The target is thymidylate synthase from bacteria, in a sequence that may cover only one domain of the enzyme.

Target sequence: MTRRSIPDSAMLEADGEVLATHFAEEVVVLNLRDGVYYGLEDVGARIWHLLQQPISIVGLRDALVADYDVEPTRCERDVRVLVGELAAKGLIKVREDA

Starting nanobody, numbered sequentially along the chain: QVQLVESGGGSVQAGGSLRLSCAASGQTLSNFIIGWFRQAPGKEREGVAALVWYNGQTYYADSVKGRFTVSLDNAKNTVYLQMNSLKPEDTALYYCAAMDRRRRTGSFNDPDAYWGQGTQVTVSA

Co-folded model of the target and the binder:
């Protein structure tokens, strides 16, 4: 089964039951319900910060391009990979309604 | 490589208290996330509380907030679960688990997570 991509219009937000803490140079994100964690460094930690409020893939891309002076198309691709992994692990909510 | 042994379970009347211990041997837990889980008969196992050893930060399921407290004793390589104001619905087999967080991502359900064998808590009305 191929994985479904997240629509550009979907709003993304860290799951309210997900826990986060710092360990050395990373943010450790934990879902107590499933016992799943993810370690995020550098740009990934910035993305997690942005996910504390509802934001779209395009919003994440634009914020990162502004902060890091990176190529927008590649940035969006990398954002989709990370956000997709977080969603698959139950660490963020995806709201696809209008 | 890490062995976890729970203790402190038992029977108690509703409103009572118990303290569970999870003693670890084999290596220190400084890079671990420690979880307390429970499973009641006929139900799925659920996460109750967690502790990140490095900074001592603790987290709780909504059903136990304000009643349960996780703490650690670094010298004894032991994590505790203080359970106050116990209710019959807290009756379950309680497990501690440890997960090495040095990997980028992981789960307490992964094969390399460590689990104790559990200690029974029974709360009568």
């Amino acid at each position: 089964m191929t994985r479904r991509s997240i629509p550009d219009s979907a709003m993304l937000e860290a799951d309210g039951e997900v826990l986060a803490t710092h360990f050395a140079e990373e943010v450790v994100v934990l879902n107590l319900r499933d016992g799943v964690y993810y370690g995020l460094e550098d740009v990934g930690a910035r993305i997690w910060h942005l996910l504390q409020q509802p934001i779209s893939i395009v919003g994440l891309r634009d914020a990162l391009v502004a902060d890091y002076d990176v190529e927008p198309t590649r940035c969006e691709r990398d954002v989709r990979v990370l956000v997709g992994e977080l969603a698959a692990k139950g660490l963020i909510k995806v709201r696809e309604d209008a | 490589q890490v062995q976890l042994v729970e203790s402190g379970g038992g029977s108690v009347q509703a409103g009572g208290s118990l303290r569970l211990s999870c003693a670890a041997s084999g290596q220190t837990l400084s890079n671990f996330i420690i979880g307390w889980f429970r499973q009641a008969p006929g139900k799925e196992r659920e996460g109750v509380a967690a502790l990140v050893w490095y900074n001592g930060q603790t987290y709780y399921a909504d059903s136990v907030k304000g009643r349960f407290t996780v703490s650690l004793d670094n010298a004894k390589n032991t994590v505790y679960l203080q359970m106050n104001s116990l209710k019959p619905e807290d009756t379950a087999l309680y497990y501690c688990a440890a997960m090495d967080r040095r990997r980028r991502t992981g789960s307490f359900n992964d094969p390399d997570a460590y689990w104790g064998q559990g200690t029974q808590v029974t709360v009568s009305a």

Every structure and every binding effect described here is computed; none has been measured.

Consider p.Asp100Phe with p.Arg102Met, a mutant predicted to bind worse than the parent sequence, which therefore stays in place. Both residues sit in CDR3. In the parent, the backbone of Asp100 hydrogen-bonds to the target's Tyr37, while Arg102 makes no lasting contact. The model cannot place the mutant with confidence, so the contacts do not explain the loss, and the two replacements cannot be told apart.

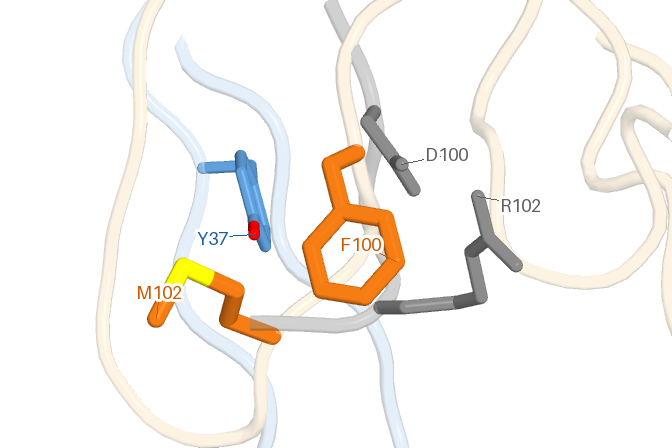
Close-up of p.Asp100Phe and p.Arg102Met beside the target's Tyr37, with the old side chains gray, the new ones orange and the target's residues blue. The close-ups each come from a single predicted structure, whose polar contacts are dashed; the text goes by what most predictions agree on, which may be fewer bonds.

Should p.Thr105Ile and p.Phe108Leu be made together, predicted recognition of the target deteriorates, and the parent sequence is kept. In CDR3, the side chain of Thr105 hydrogen-bonds to the backbone of the target's Tyr37 and touches Tyr38 and Lys89. Phe108 pairs backbone to backbone with Gly35 and also packs against it. Again the mutant has no reliable modelled pose. Isoleucine cannot replace threonine's side-chain hydrogen bond, which may be part of the cost.

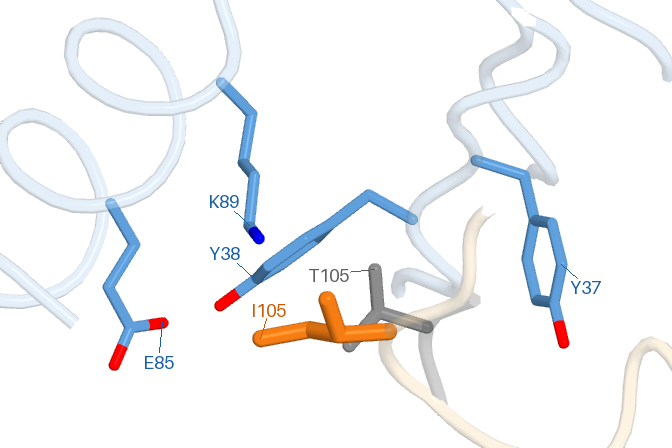
Close-up of p.Thr105Ile near the target's Tyr37, Tyr38, Glu85 and Lys89.

The annotation for p.Tyr59Ala plus p.Met99Val reads: probably a better binder. This mutant becomes the parent sequence. Ala59, in CDR2, still rests on the target's Leu19, as Tyr59 did, and Val99, in CDR3, still rests on Tyr37, as Met99 did. Nearby, Ile33 gains contact with Val28, Gln57 with His22, and the side chain of Ser107 hydrogen-bonds to the backbone of Gly35. Arg101 and Arg103 each lose a contact with Tyr37. Perhaps smaller nonpolar side chains are enough at these two places, though the pair was tested only together.

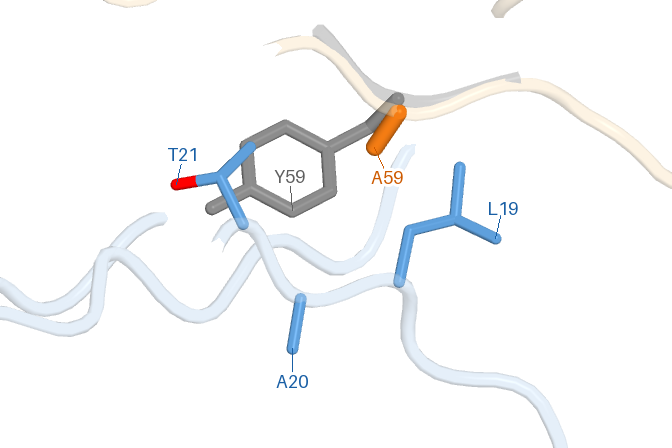
Close-up of p.Tyr59Ala near the target's Leu19, Ala20 and Thr21, with the old binder laid onto the new pose.

When you put p.Gly106Ile into the binder, predicted affinity for the target falls far, and the parent sequence stands. Gly106 lies in CDR3, where its backbone pairs with that of the target's Tyr37. No confident pose emerges for the mutant. Glycine has no side chain, so the likely problem is the bulk that isoleucine brings to this close backbone pairing.

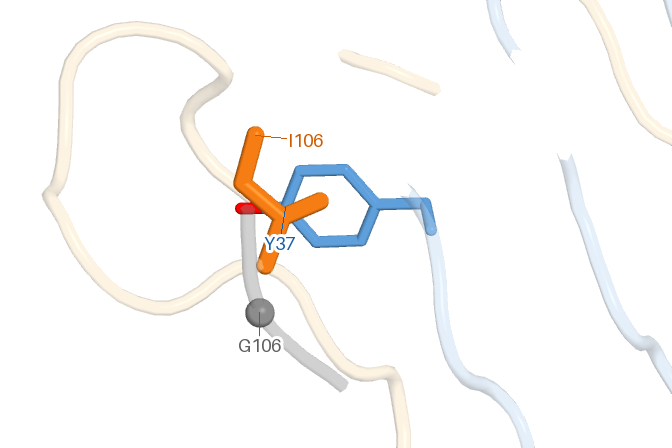
Close-up of p.Gly106Ile near the target's Tyr37, with the variant laid onto the earlier design's pose.

Binding of the target after p.Asp100Asn and p.Phe108Val is predicted to deteriorate, so neither is carried forward. Asn100 only grazes Tyr37, without the backbone hydrogen bond that Asp100 makes. Val108 keeps its backbone pairing and packing with the target's Gly35 but no longer reaches Leu30. Arg101 gains contact with Phe23, while the side chain of Asn109 loses its hydrogen bond to the backbone of Asp34. Valine's smaller nonpolar surface may contribute to the loss.

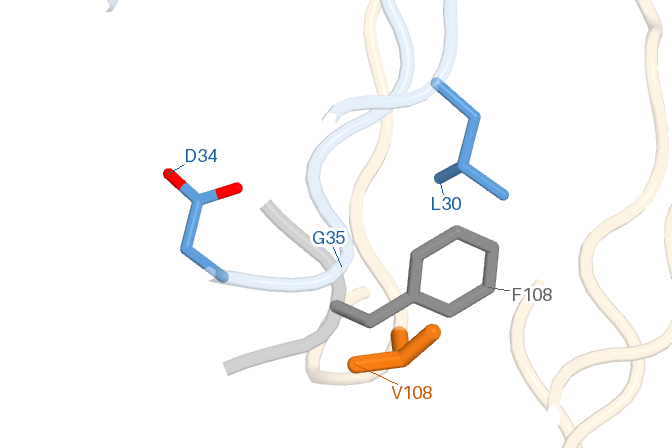
Close-up of p.Phe108Val near the target's Leu30, Asp34 and Gly35.

Consider p.Arg104Lys with p.Gly106Ser, a mutant expected to bind worse; the parent sequence is retained. Arg104 hydrogen-bonds to and packs against the target's Tyr38, forms a salt bridge with Glu85 and pairs through its backbone with Gly39. Lys104 keeps the backbone pairing but moves its salt bridge to Glu41. Ser106 preserves the backbone pairing with Tyr37 and even adds a hydrogen bond and packing there. Thr105, however, loses its side-chain hydrogen bond to the backbone of Tyr37. The extra contacts at 106 evidently do not offset the whole change.

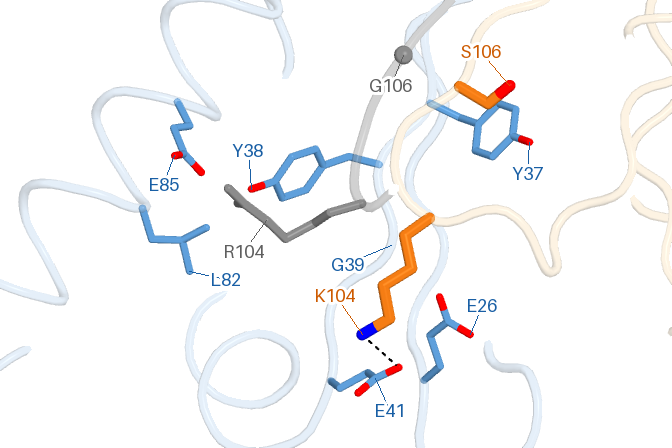
Close-up of p.Arg104Lys and p.Gly106Ser among the target's Glu26, Tyr37, Tyr38, Gly39, Glu41, Leu82 and Glu85.

Should p.Ile33Arg and p.Gly106Leu be made, predicted recognition of the target deteriorates severely, and the parent sequence remains. Ile33, in CDR1, lies against the target's Val28 and Tyr37; Gly106 again supplies only backbone pairing to Tyr37. The mutant cannot be modelled reliably. A charged arginine probably suits the nonpolar surroundings of Ile33 poorly, and leucine adds bulk at 106, but the two effects are not separated.

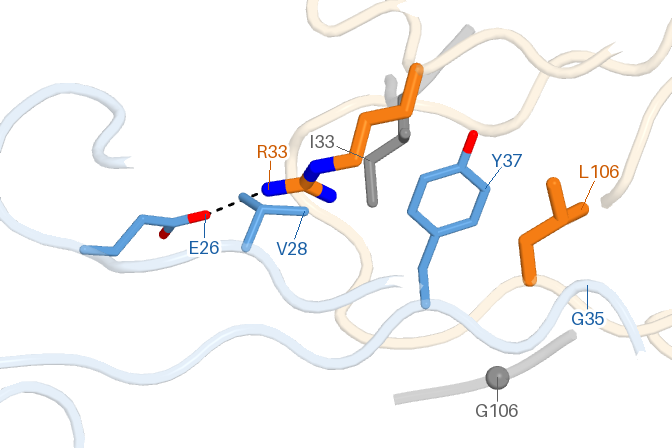
Close-up of p.Ile33Arg and p.Gly106Leu near the target's Glu26, Val28, Gly35 and Tyr37.

The annotation for p.Asn55Thr reads: probably a neutral change. It is not carried forward. Both the old asparagine and the new threonine, in CDR2, pack on the target's Phe23. A few neighboring contacts disappear: Ile33 with Val28, Val52 with Thr21, and the hydrogen bond from Arg104 to Tyr38. Both side chains are small and polar, which may be why the exchange matters little.

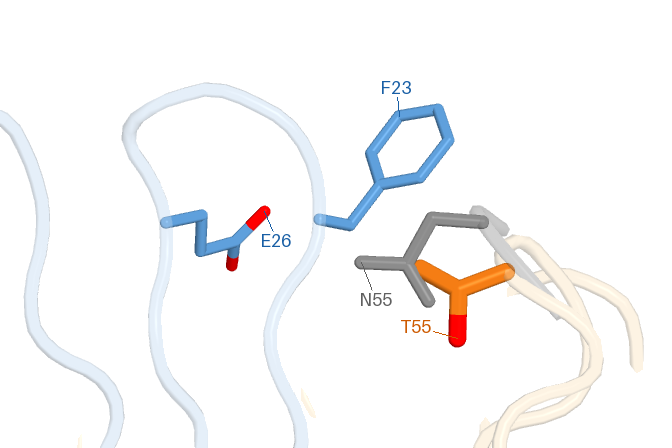
Close-up of p.Asn55Thr near the target's Phe23 and Glu26.

When you put p.Gly106Phe into the binder, predicted affinity for the target falls far, and the parent sequence is unchanged. The glycine's backbone pairing with Tyr37 is once more the contact at stake, and the model finds no dependable pose for the mutant. An aromatic ring is probably too large here.

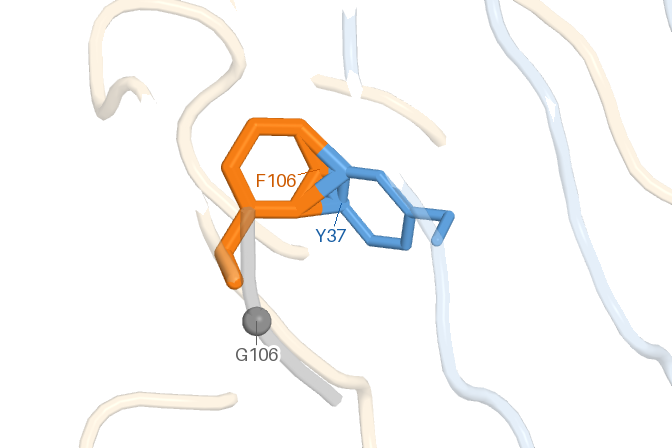
Close-up of p.Gly106Phe near the target's Tyr37.

Binding of the target after p.Val99Trp is predicted to deteriorate, so Val99 stays. Tryptophan still packs on Tyr37, but the whole pose shifts. Val52 gains Leu19, Asn55 gains a hydrogen bond to Thr21, and the side chain of Gln57 gains one to the backbone of Ala20. In exchange, Ile33 leaves Tyr37, Val52 leaves Val28 and Asn55 leaves Phe23. The large ring may be what forces this rearrangement.

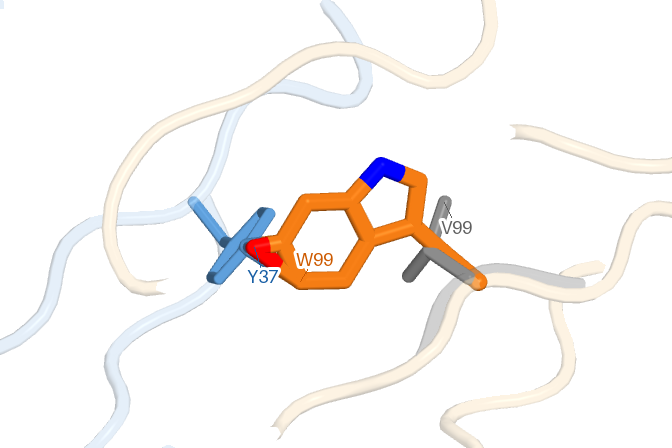
Close-up of p.Val99Trp near the target's Tyr37, with the old binder laid onto the new pose.

Consider p.Arg101Leu, a mutant predicted to bind better, which becomes the parent sequence. Arg101, in CDR3, forms a salt bridge with the target's Glu26. Leu101 gives that up and packs on Phe23 and Val28 instead. The pose shifts: Asn31 now touches Phe23, Val52 touches Leu19, and the side chain of Tyr54 hydrogen-bonds to the backbone of His22, while Ile33 loses Val28 and Tyr37. A nonpolar side chain plausibly suits these nonpolar neighbors better than a charged one.

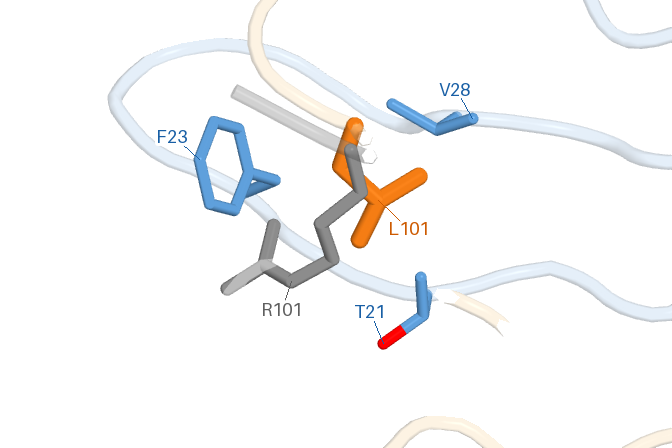
Close-up of p.Arg101Leu near the target's Thr21, Phe23 and Val28, with the old binder laid onto the new pose.

Should p.Gln57Glu and p.Arg103Gln be made, predicted recognition of the target improves, and both are carried forward. Glu57, in CDR2, keeps Gln57's hydrogen bond to and packing on Thr21 but drops the side-chain hydrogen bond to the backbone of Ala20. At 103, in CDR3, the arginine and the glutamine alike only skim Tyr37. Ile33 gains contact with Leu19. These modest changes do not clearly explain the gain, nor show which replacement brings it.

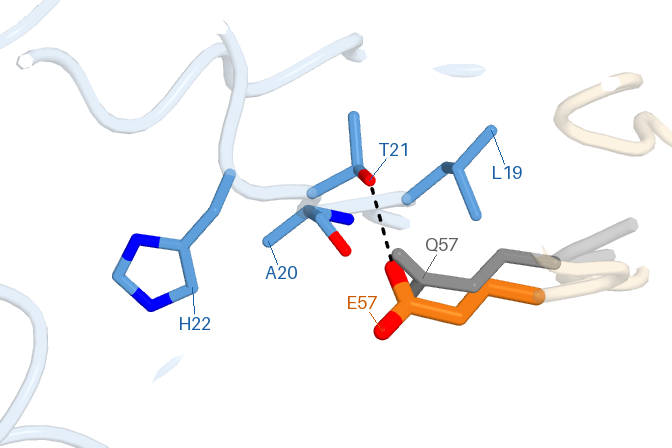
Close-up of p.Gln57Glu near the target's Leu19, Ala20, Thr21 and His22.

The annotation for p.Ser107Leu plus p.Asn109Lys reads: probably a worse binder. The parent sequence holds. In CDR3, Ser107 packs on the target's Val36, whereas Leu107 packs on Tyr37. Asn109 lightly touches Asp34; Lys109 has equally slight contact with Asp34 and Gly35. Arg104 loses its packing on Glu26 and its backbone pairing with Gly39, and Thr105 loses Tyr38. The lysine's charge, though near Asp34, forms no modelled salt bridge.

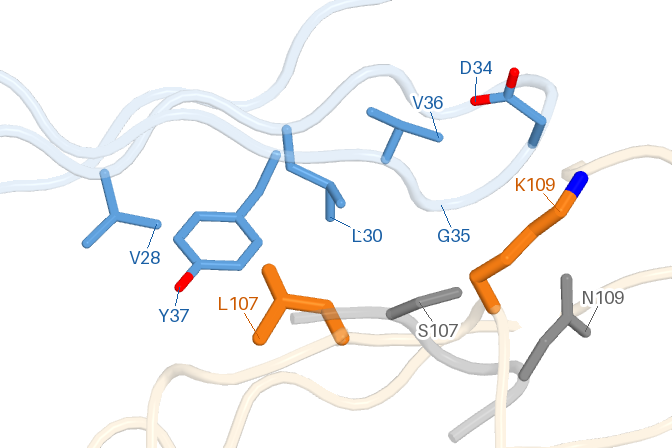
Close-up of p.Ser107Leu and p.Asn109Lys near the target's Val28, Leu30, Asp34, Gly35, Val36 and Tyr37.

When you put p.Leu101Gly and p.Phe108Val into the binder, predicted affinity for the target falls far; neither is kept. Gly101 hardly reaches Phe23 and Val28, where Leu101 packs firmly. Val108 holds Gly35 but loses Leu30. The likeliest reason is lost nonpolar surface, at one position or both.

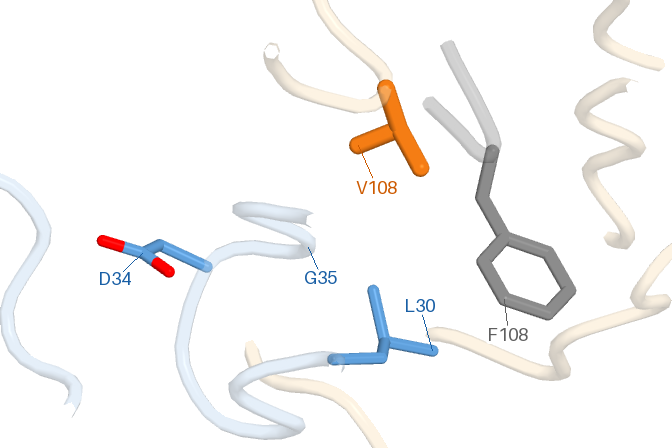
Close-up of p.Phe108Val near the target's Leu30, Asp34 and Gly35.

Binding of the target after p.Ala59Met and p.Thr105Val is predicted to deteriorate severely, and the parent sequence persists. Met59 touches Glu17, Val18 and Leu19, where Ala59 touches Leu19 alone. Val105 has only loose contact with Tyr37, Tyr38 and Gly39, whereas Thr105 packs on Tyr38. Lys65 also loses its side-chain hydrogen bond to the backbone of Gly16. Valine lacks threonine's polar group, a possible factor, but the pair leaves the blame unassigned.

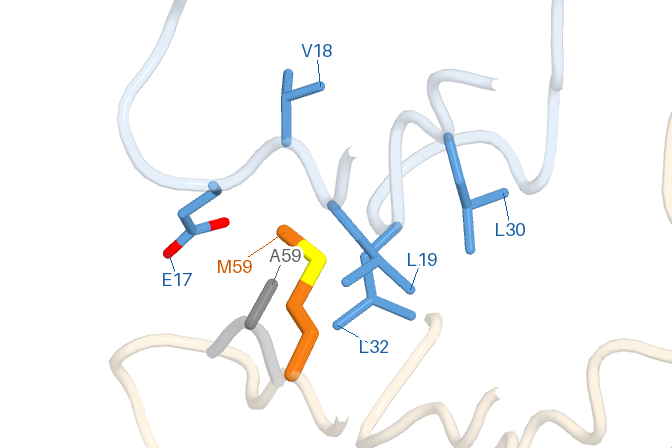
Close-up of p.Ala59Met near the target's Glu17, Val18, Leu19, Leu30 and Leu32.

Consider p.Tyr54Trp with p.Asp112Gly, a mutant predicted to bind better, which becomes the parent sequence. Tyr54, in CDR2, has no lasting contact, whereas Trp54 packs on the target's Thr21 and Phe23. Position 112, in CDR3, touches nothing steadily before or after. Asn109 gains a side-chain hydrogen bond to the backbone of Asp34, though Arg104 loses Glu26 and its pairing with Gly39. Tryptophan's larger aromatic surface may help, but the pair was not split.

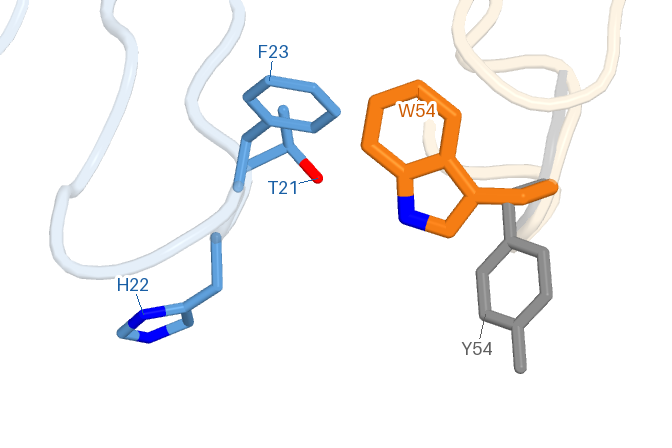
Close-up of p.Tyr54Trp near the target's Thr21, His22 and Phe23.

This last mutant is the best design overall, predicted to bind far better than the starting nanobody. It carries Trp54, Glu57, Ala59, Val99, Leu101, Gln103 and Gly112.

Final design: QVQLVESGGGSVQAGGSLRLSCAASGQTLSNFIIGWFRQAPGKEREGVAALVWWNGETAYADSVKGRFTVSLDNAKNTVYLQMNSLKPEDTALYYCAAVDLRQRTGSFNDPGAYWGQGTQVTVSA

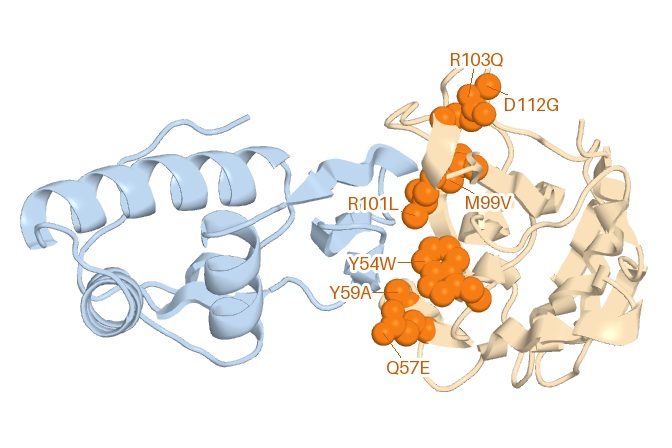
The whole final complex, with the target pale blue, the binder pale orange and the side chains that differ from the start shown as orange spheres.

For this target, the predictions favor a binder that covers its nonpolar residues and pairs with its exposed backbone. Position 101 carries the clearest lesson: leucine, against Phe23 and Val28, is preferred to arginine on its own evidence, and glycine appears in a much weaker pair. Position 106 should stay glycine, since isoleucine and phenylalanine each fail alone, and leucine and serine fare badly in company. Position 99 wants a modest nonpolar side chain against Tyr37; valine is favored over tryptophan.

Other preferences are less certain because replacements came in pairs. They point to tryptophan at 54 over Thr21 and Phe23, glutamate at 57 beside Thr21, small alanine at 59 against Leu19, threonine at 105 near Tyr37 and Tyr38, and phenylalanine at 108 over Leu30 and Gly35. Ile33 is best left nonpolar, and position 55 tolerates asparagine or threonine. What the predictions advise against is bulk at 106 or 99, charge where the target is nonpolar, and counting contacts as though each one must add affinity.